Student: The target is a (2Fe-2S)-binding protein from Sphingomonadaceae.

Target sequence: MSDFSFTPVLPLADLAEGTAVPVAPRGEAVLLCMDEGVVYAIENRCSHLSESLASGKIKWGCIACPIHGARFDLATGEALSGPAKKTIRSFAVRIRDGMIEIASNI

Starting binder: GSFIHRGWTVRREPGRLKGGRRATVYRVVSPDGIKRIEAELHPSPSDPNTYFLIINYYEGPYESLTLTFKVSSEREALRVLREFIDSLQ

The predicted pose of the binder on its target:
């Protein structure tokens, strides 16, 4: 626990179920996603053509890139289907004092 | 199956499909029943010898922590889960 440096990025109340909200802590493009009551944080960049994932559809633990439908696992950042092959970053998420906080997972 | 680690009850649930992928689920409860972990072990879609352990830790209704670990087996996943429980002591 003490090995992570968490940064507050968004009030929890501002992230609704089934939605994604872009944030940019320290200039890093990160997307916060809520699926089935759990908040995930992934790199806000599809590994296929580097497009934003912010308008992507969230279903069943995944987000689909709006451009070519590449799907990424919300927890791991792994490419699951479509043209993307490379894993995107995922981030550790802490909910505390009404805030969503993130840190590097690895 | 189930076991006890440092007073925490760890219960392995039958494998389930989640998001079209098979996952093993562990439900973990602290000795006083206040803290809980819901952990999931997912195979990697790109490497059949790689798994991801997703730990969702809850301390009441308003505080949580979600971590993801890359592991090579269920044995390693359980080692990581036990180490995570140790870090909470």
């Amino acid at each position: 626990m003490s090995d992570f440096s968490f940064t507050p990025v968004l009030p929890l109340a501002d992230l609704a179920e089934g939605t994604a909200v872009p944030v940019a802590p320290r200039g890093e493009a990160v997307l916060l996603c809520m699926d089935e009551g759990v908040v995930y944080a992934i790199e806000n960049r599809c590994s296929h053509l580097s497009e934003s994932l912010a308008s992507g559809k969230i279903k069943w633990g995944c987000i689909a890139c709006p451009i070519h439908g590449a799907r990424f696992d919300l927890a791991t950042g792994e490419a699951l289907s479509g043209p993307a092959k490379k894993t995107i970053r995922s981030f550790a998420v802490r909910i505390r004092d009404g805030m969503i906080e993130i840190a590097s997972n690895i | 199956g189930s076991f006890i680690h440092r007073g925490w009850t760890v219960r392995r649930e039958p494998g389930r499909l989640k998001g079209g992928r098979r996952a093993t689920v562990y439900r973990v409860v602290s000795p006083d029943g206040i803290k809980r972990i819901e952990a999931e072990l997912h195979p990697s879609p790109s490497d059949p010898n790689t798994y991801f352990l997703i730990i969702n830790y809850y301390e009441g209704p308003y505080e949580s922590l979600t971590l993801t670990f890359k592991v090579s087996s269920e044995r390693e996943a359980l080692r990581v889960l036990r180490e995570f429980i140790d870090s909470l002591q």

All structures and binding effects here are computed estimates that only experiments could confirm.

What does p.Leu65Lys + p.Leu67Phe do to the binder?

Tutor: On binder strand 6, Leu65 rests against target Met1, Phe6 and Arg94, and Leu67 against target Phe4 and Ala92. The pair is predicted to be severely damaging. No reliable bound structure emerges; added charge or bulk may suit this largely nonpolar patch poorly. The starting binder remains the baseline.

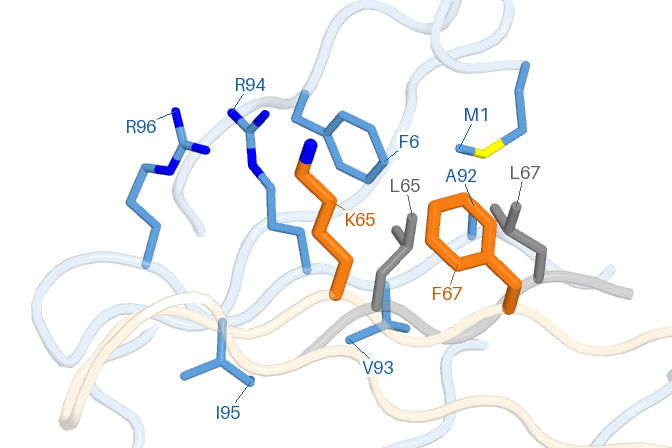
Binder p.Leu65Lys + p.Leu67Phe near target Met1, Phe6, Ala92 and Arg94, with old side chains gray, new ones orange and target residues blue. Each close-up shows one of several predicted models, with close polar atoms joined by dashes; the text counts only contacts that most of the models share.

Student: What about p.Arg21Tyr + p.Phe52Ile + p.Phe84Trp?

Tutor: Binder Arg21 forms a salt bridge with target Asp73, Phe52 touches target Thr76 and Glu78, and the helix residue Phe84 meets target Met1. This mutant is predicted to weaken binding greatly, and its placement is uncertain. Tyrosine cannot keep the salt bridge, but any of the three could be responsible.

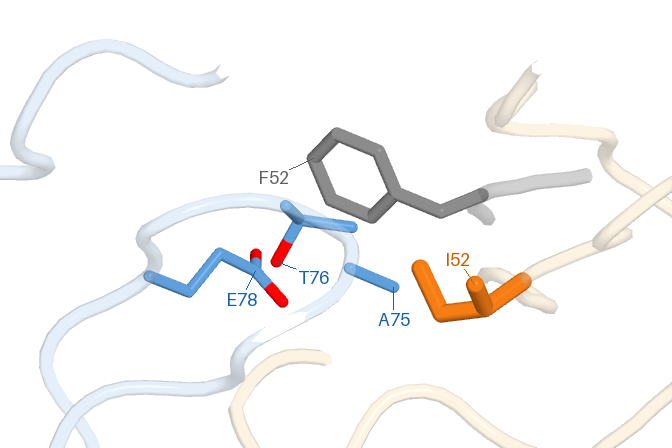
Binder p.Phe52Ile beside target Ala75, Thr76 and Glu78.

Student: And p.Thr68Asn alone?

Tutor: Binder Thr68, on strand 6, hydrogen-bonds to the backbone of target Ala75 and leans on target Thr76. Predicted binding weakens sharply, leaving no dependable model of the complex. Asparagine is also polar, so threonine's branched shape and hydroxyl position probably matter.

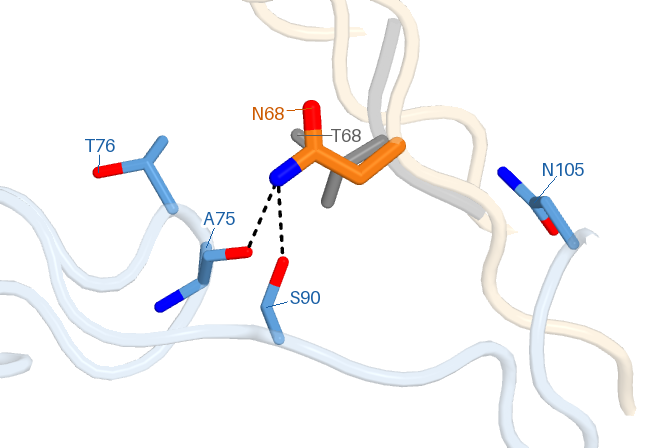
Binder p.Thr68Asn near target Ala75 and Thr76.

Student: How does p.Pro45Val fare?

Tutor: Pro45 sits in a binder loop against target Glu78 and Leu80. Valine is predicted to be highly advantageous, and this mutant becomes the baseline. It keeps both contacts and adds a backbone hydrogen bond to Glu78, plausibly because it has the amide hydrogen that proline lacks.

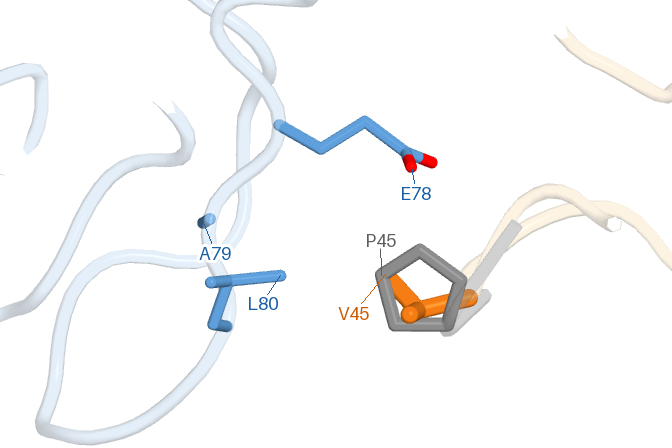
Binder p.Pro45Val against target Glu78, Ala79 and Leu80.

Student: What happens with p.Arg21Lys + p.Ser46His?

Tutor: Binder Arg21, on strand 3, pairs with target Asp73, while loop residue Ser46 hydrogen-bonds to target Glu78. The mutations are predicted to be tolerated, with no gain, so the baseline stays. Lysine keeps the salt bridge. Histidine lies against Glu78 and bonds to the backbone of target Ala79, perhaps making up for serine's lost bonds.

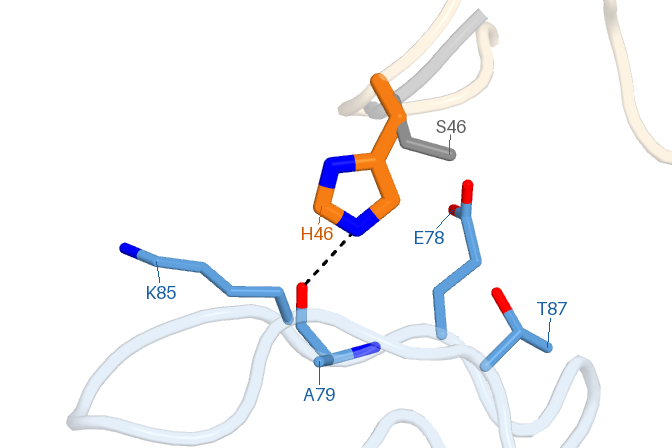
Binder p.Ser46His near target Glu78 and Ala79.

Student: What is the effect of p.Lys18Tyr?

Tutor: From a binder loop, Lys18 makes a salt bridge with target Asp35, bonds to its backbone, and touches target Glu36, Trp60 and Gly61. The mutation is predicted to be damaging. Tyrosine finds no lasting contact, suggesting that this acidic patch prefers a flexible, positive side chain.

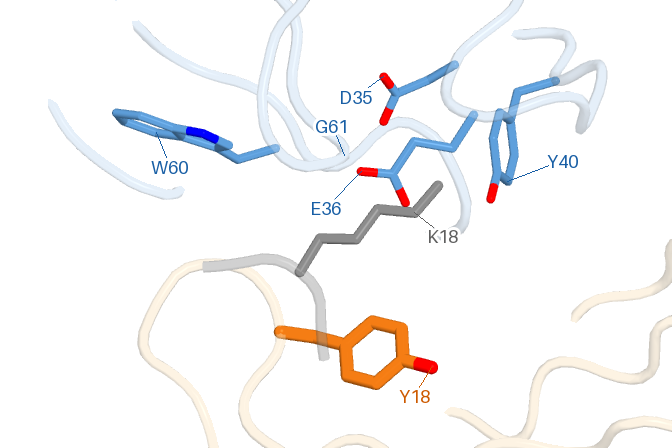
Binder p.Lys18Tyr near target Asp35, Glu36 and Trp60.

Student: And p.Lys18Arg + p.Ser46Thr + p.Glu63Gln?

Tutor: Binder Lys18 and Ser46 engage target Asp35 and Glu78 respectively, and binder Glu63 lies near the like charge of target Asp97. Predicted binding is essentially unchanged, and the mutant is not kept. Arginine pairs with target Asp73 instead, threonine preserves the Glu78 bonds, and glutamine grazes target Ile95 and Arg96. Gains and losses may cancel.

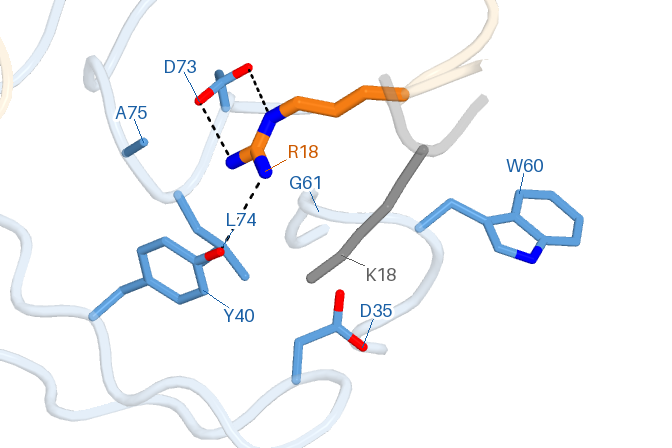
Binder p.Lys18Arg with target Asp35, Trp60 and Asp73.

Student: What does p.Ser64Pro do?

Tutor: Binder Ser64, on strand 6, shares a backbone hydrogen bond with target Ile95. Proline is predicted to be very damaging, and no trustworthy complex results. Its ring removes the amide hydrogen and constrains the backbone, which likely disrupts pairing between the strands.

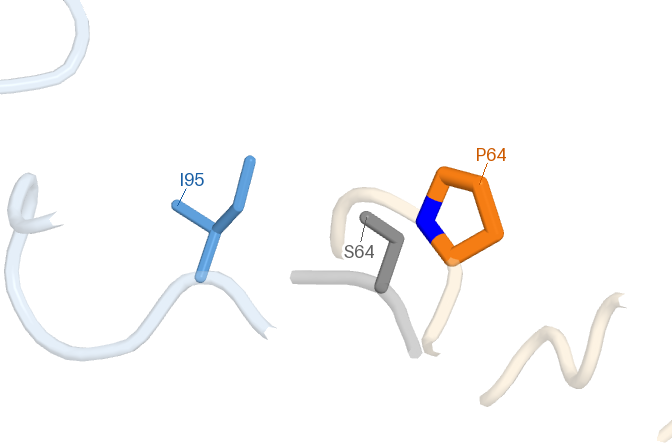
Binder p.Ser64Pro opposite target Ile95.

Student: How about p.Val45Ser + p.Ser64Met?

Tutor: Binder Val45 contacts target Glu78 and Leu80, and Ser64 pairs with target Ile95. Together the mutations are predicted to weaken binding substantially. Methionine keeps the backbone bond and rests on Ile95; serine bonds to Glu78 but gives up valine's packing. That loss is a plausible cause, though neither mutation is isolated.

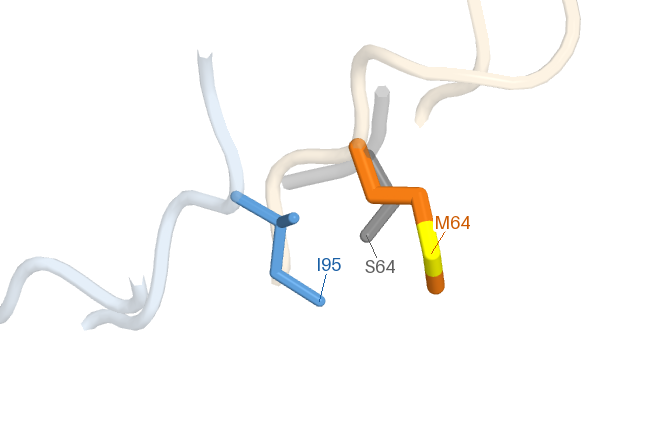
Binder p.Ser64Met beside target Ile95.

Student: What comes of p.Lys18Glu + p.Leu65Phe?

Tutor: Binder Lys18 pairs with target Asp35, and Leu65 sits against target Phe6 and Arg94. The prediction is heavily damaging, with no credible bound arrangement. Glutamate would face target Asp35 and Glu36, so repulsion is likely, although phenylalanine's bulk may contribute.

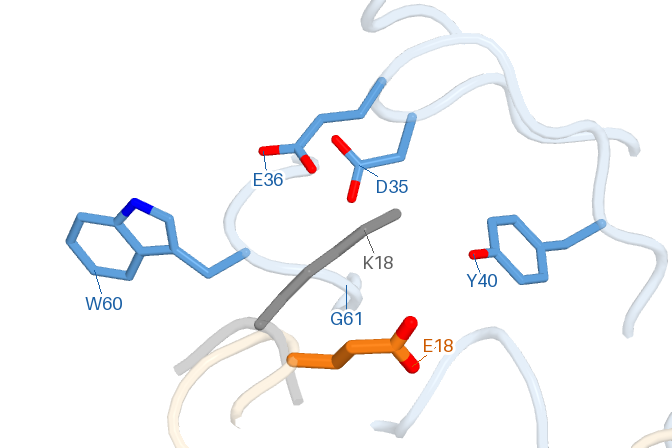
Binder p.Lys18Glu near target Asp35, Glu36 and Trp60.

Student: And p.Phe52Ser?

Tutor: Phe52, on binder strand 5, covers target Thr76 and Glu78. Serine is predicted to weaken binding. It only brushes Thr76, and binder Lys18 loses contact with target Trp60. Serine is probably too short to span the gap.

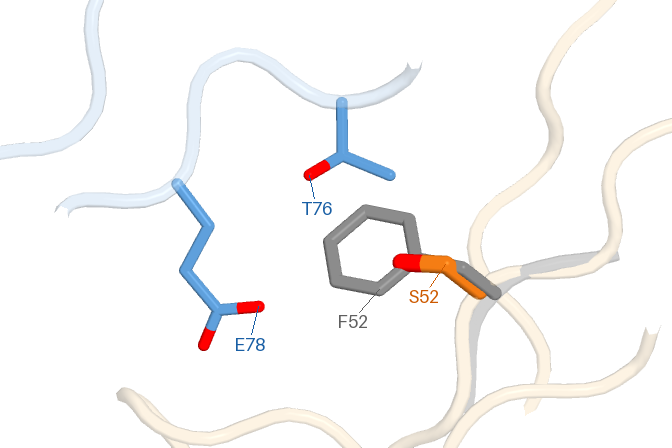
Binder p.Phe52Ser facing target Thr76 and Glu78.

Student: What about p.Leu65Met + p.Thr66Val?

Tutor: Binder Leu65 touches target Phe6 and Arg94, while Thr66 pairs backbone to backbone with target Val93. This mutant is predicted to be advantageous and becomes the baseline. Methionine retains only the Arg94 contact. Valine keeps the backbone bond and meets target Tyr40, and binder Glu63 no longer sits close to target Asp97. A methyl in place of a hydroxyl may suit the aromatic ring, but the credit belongs to the pair.

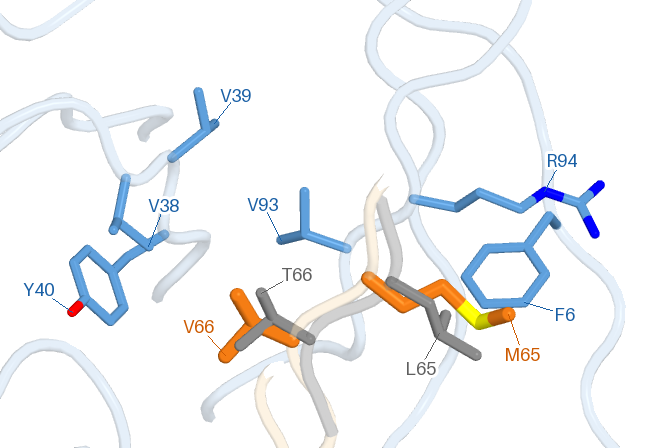
Binder p.Leu65Met + p.Thr66Val with target Phe6, Tyr40, Val93 and Arg94.

Student: How does p.Ser44Thr + p.Phe52Tyr + p.Ile54Arg compare?

Tutor: Binder Ser44 hydrogen-bonds to target Glu78, Phe52 covers target Thr76 and Glu78, and Ile54 lies on target Ala75 and Thr76. A large weakening of binding is predicted. Threonine loses the bond, while tyrosine keeps the ring's contacts. Arginine bonds to target Tyr40, and binder Lys18 loses its bonds to target Asp35 and Tyr40, so the new positive charge may be displacing it.

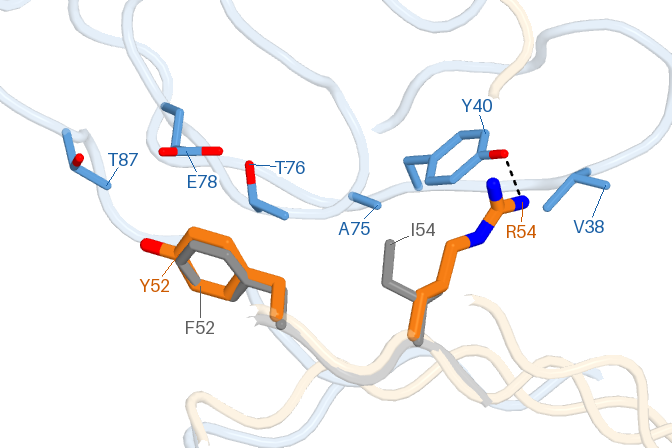
Binder p.Phe52Tyr + p.Ile54Arg near target Tyr40, Ala75, Thr76 and Glu78.

Student: What does p.Val45Lys do?

Tutor: Binder Val45 nestles against target Glu78 and Leu80. Lysine is predicted to be strongly damaging. The backbone bond and Leu80 contact survive, but no salt bridge forms with Glu78, and binder Lys18 loses some of its contacts. A compact nonpolar side chain seems to fit better, despite the nearby acid.

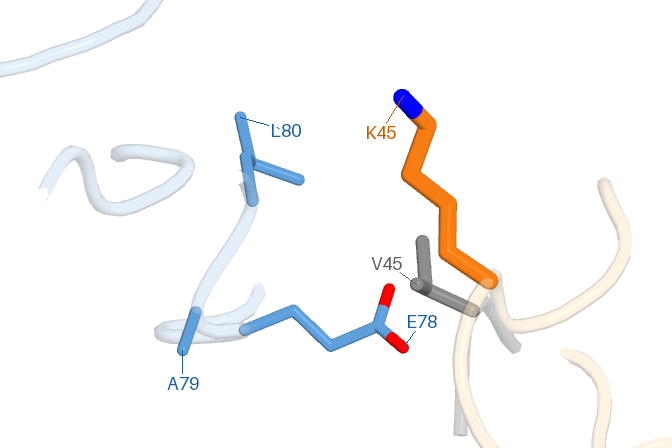
Binder p.Val45Lys beside target Glu78 and Leu80.

Student: And p.Phe52Trp + p.Glu63Arg?

Tutor: Binder Phe52 lies over target Thr76 and Glu78, and Glu63 now just skims target Arg94, Ile95 and Arg96. The combination is predicted to weaken binding greatly. Yet tryptophan keeps the packing and bonds to Glu78, while arginine reaches target Val38 and Val39, bonding to the latter's backbone. These contacts do not explain the result.

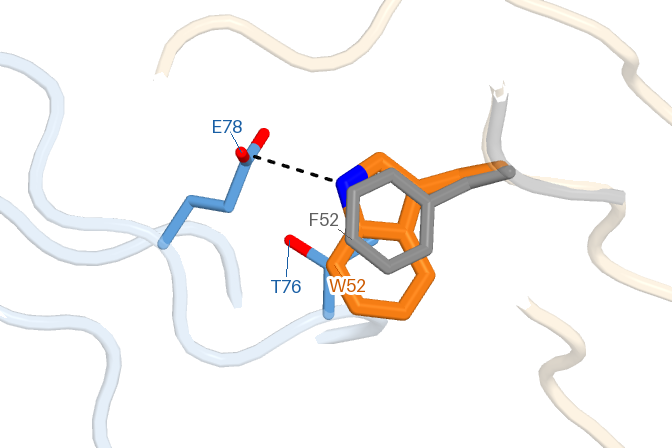
Binder p.Phe52Trp over target Thr76 and Glu78.

Student: What happens with p.Gly19Asp + p.Phe52Gln + p.Glu59Asn?

Tutor: Gly19, in a binder loop, grazes target Trp60. On strand 5, Phe52 covers target Thr76 and Glu78, and binder Glu59 has no stable target partner. The trio is predicted to strengthen binding and becomes the baseline. Glutamine keeps the packing and hydrogen-bonds to Glu78, while aspartate makes only glancing contact and asparagine none that lasts. Elsewhere, binder Arg21, Ser46 and Glu63 gain contacts with target Leu80, Thr87 and Arg94 respectively, though binder Val45 stops packing against Glu78. Glutamine's bond may help, but tryptophan also bonds there in a damaging mutant, so no single cause is established.

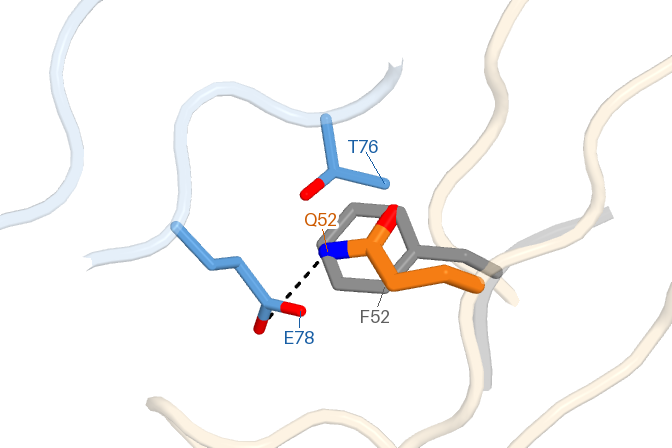
Binder p.Phe52Gln beside target Thr76 and Glu78.

Student: What about p.Met65Leu?

Tutor: Binder Met65 rests on target Arg94. Restoring leucine is predicted to be tolerated, with no clear change, so the baseline keeps methionine. Leucine regains target Phe6, while binder Phe69 loses target Met1 and Phe4, possibly an even trade. This hints that p.Thr66Val drives the gain from the earlier pair.

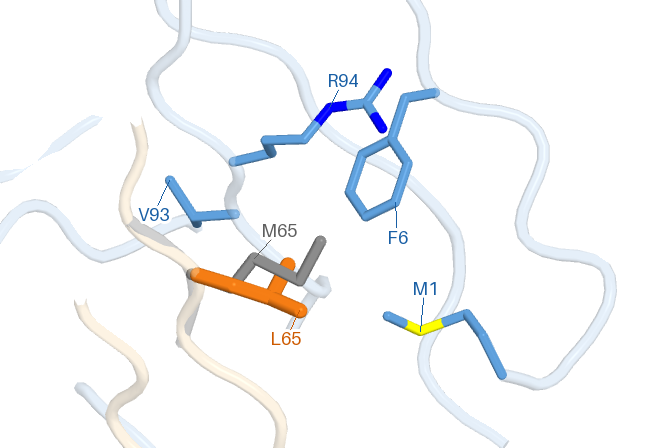
Binder p.Met65Leu near target Met1, Phe6 and Arg94.

Student: Which design comes out best overall?

Tutor: The one carrying p.Gly19Asp + p.Pro45Val + p.Phe52Gln + p.Glu59Asn + p.Leu65Met + p.Thr66Val, which together are predicted to strengthen binding greatly over the start.

Final binder: GSFIHRGWTVRREPGRLKDGRRATVYRVVSPDGIKRIEAELHPSVSDPNTYQLIINYYNGPYESMVLTFKVSSEREALRVLREFIDSLQ

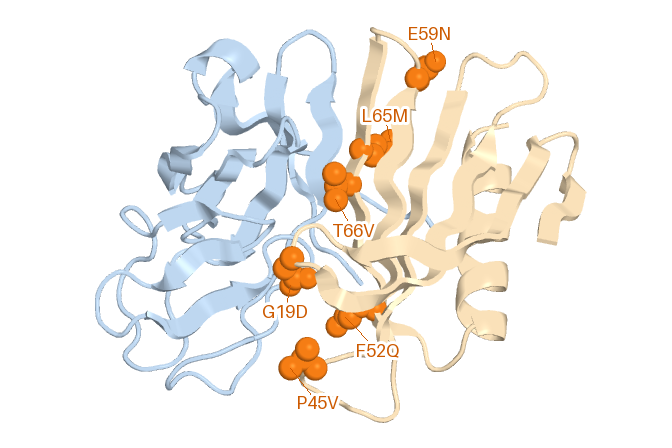
The whole final complex, with the target pale blue, the binder pale orange and side chains that differ from the start as orange spheres.

Student: So what does this target want from a binder?

Tutor: The predictions favor a binder strand whose positions 64 and 66 pair with the backbone of target Ile95 and Val93. Along it, they favor leucine or methionine at 65, valine at 66 against target Tyr40, leucine at 67, and threonine at 68 for the backbone of target Ala75.

Around target Glu78 and Leu80, they favor a binder loop with compact, nonpolar valine at 45, flanked by hydrogen-bonding side chains at 44 and 46. Binder position 52 appears to need enough reach to cover target Thr76 and Glu78, as glutamine and phenylalanine have. Positive residues at binder positions 18 and 21 complement target Asp35 and Asp73.

The clearest things to avoid in the binder are proline at 64, asparagine at 68, lysine at 45, tyrosine at 18 and serine at 52. Glutamate at 18 and positive charges at 54, 63 or 65 also look unfavorable, although those predictions come only from combined mutations.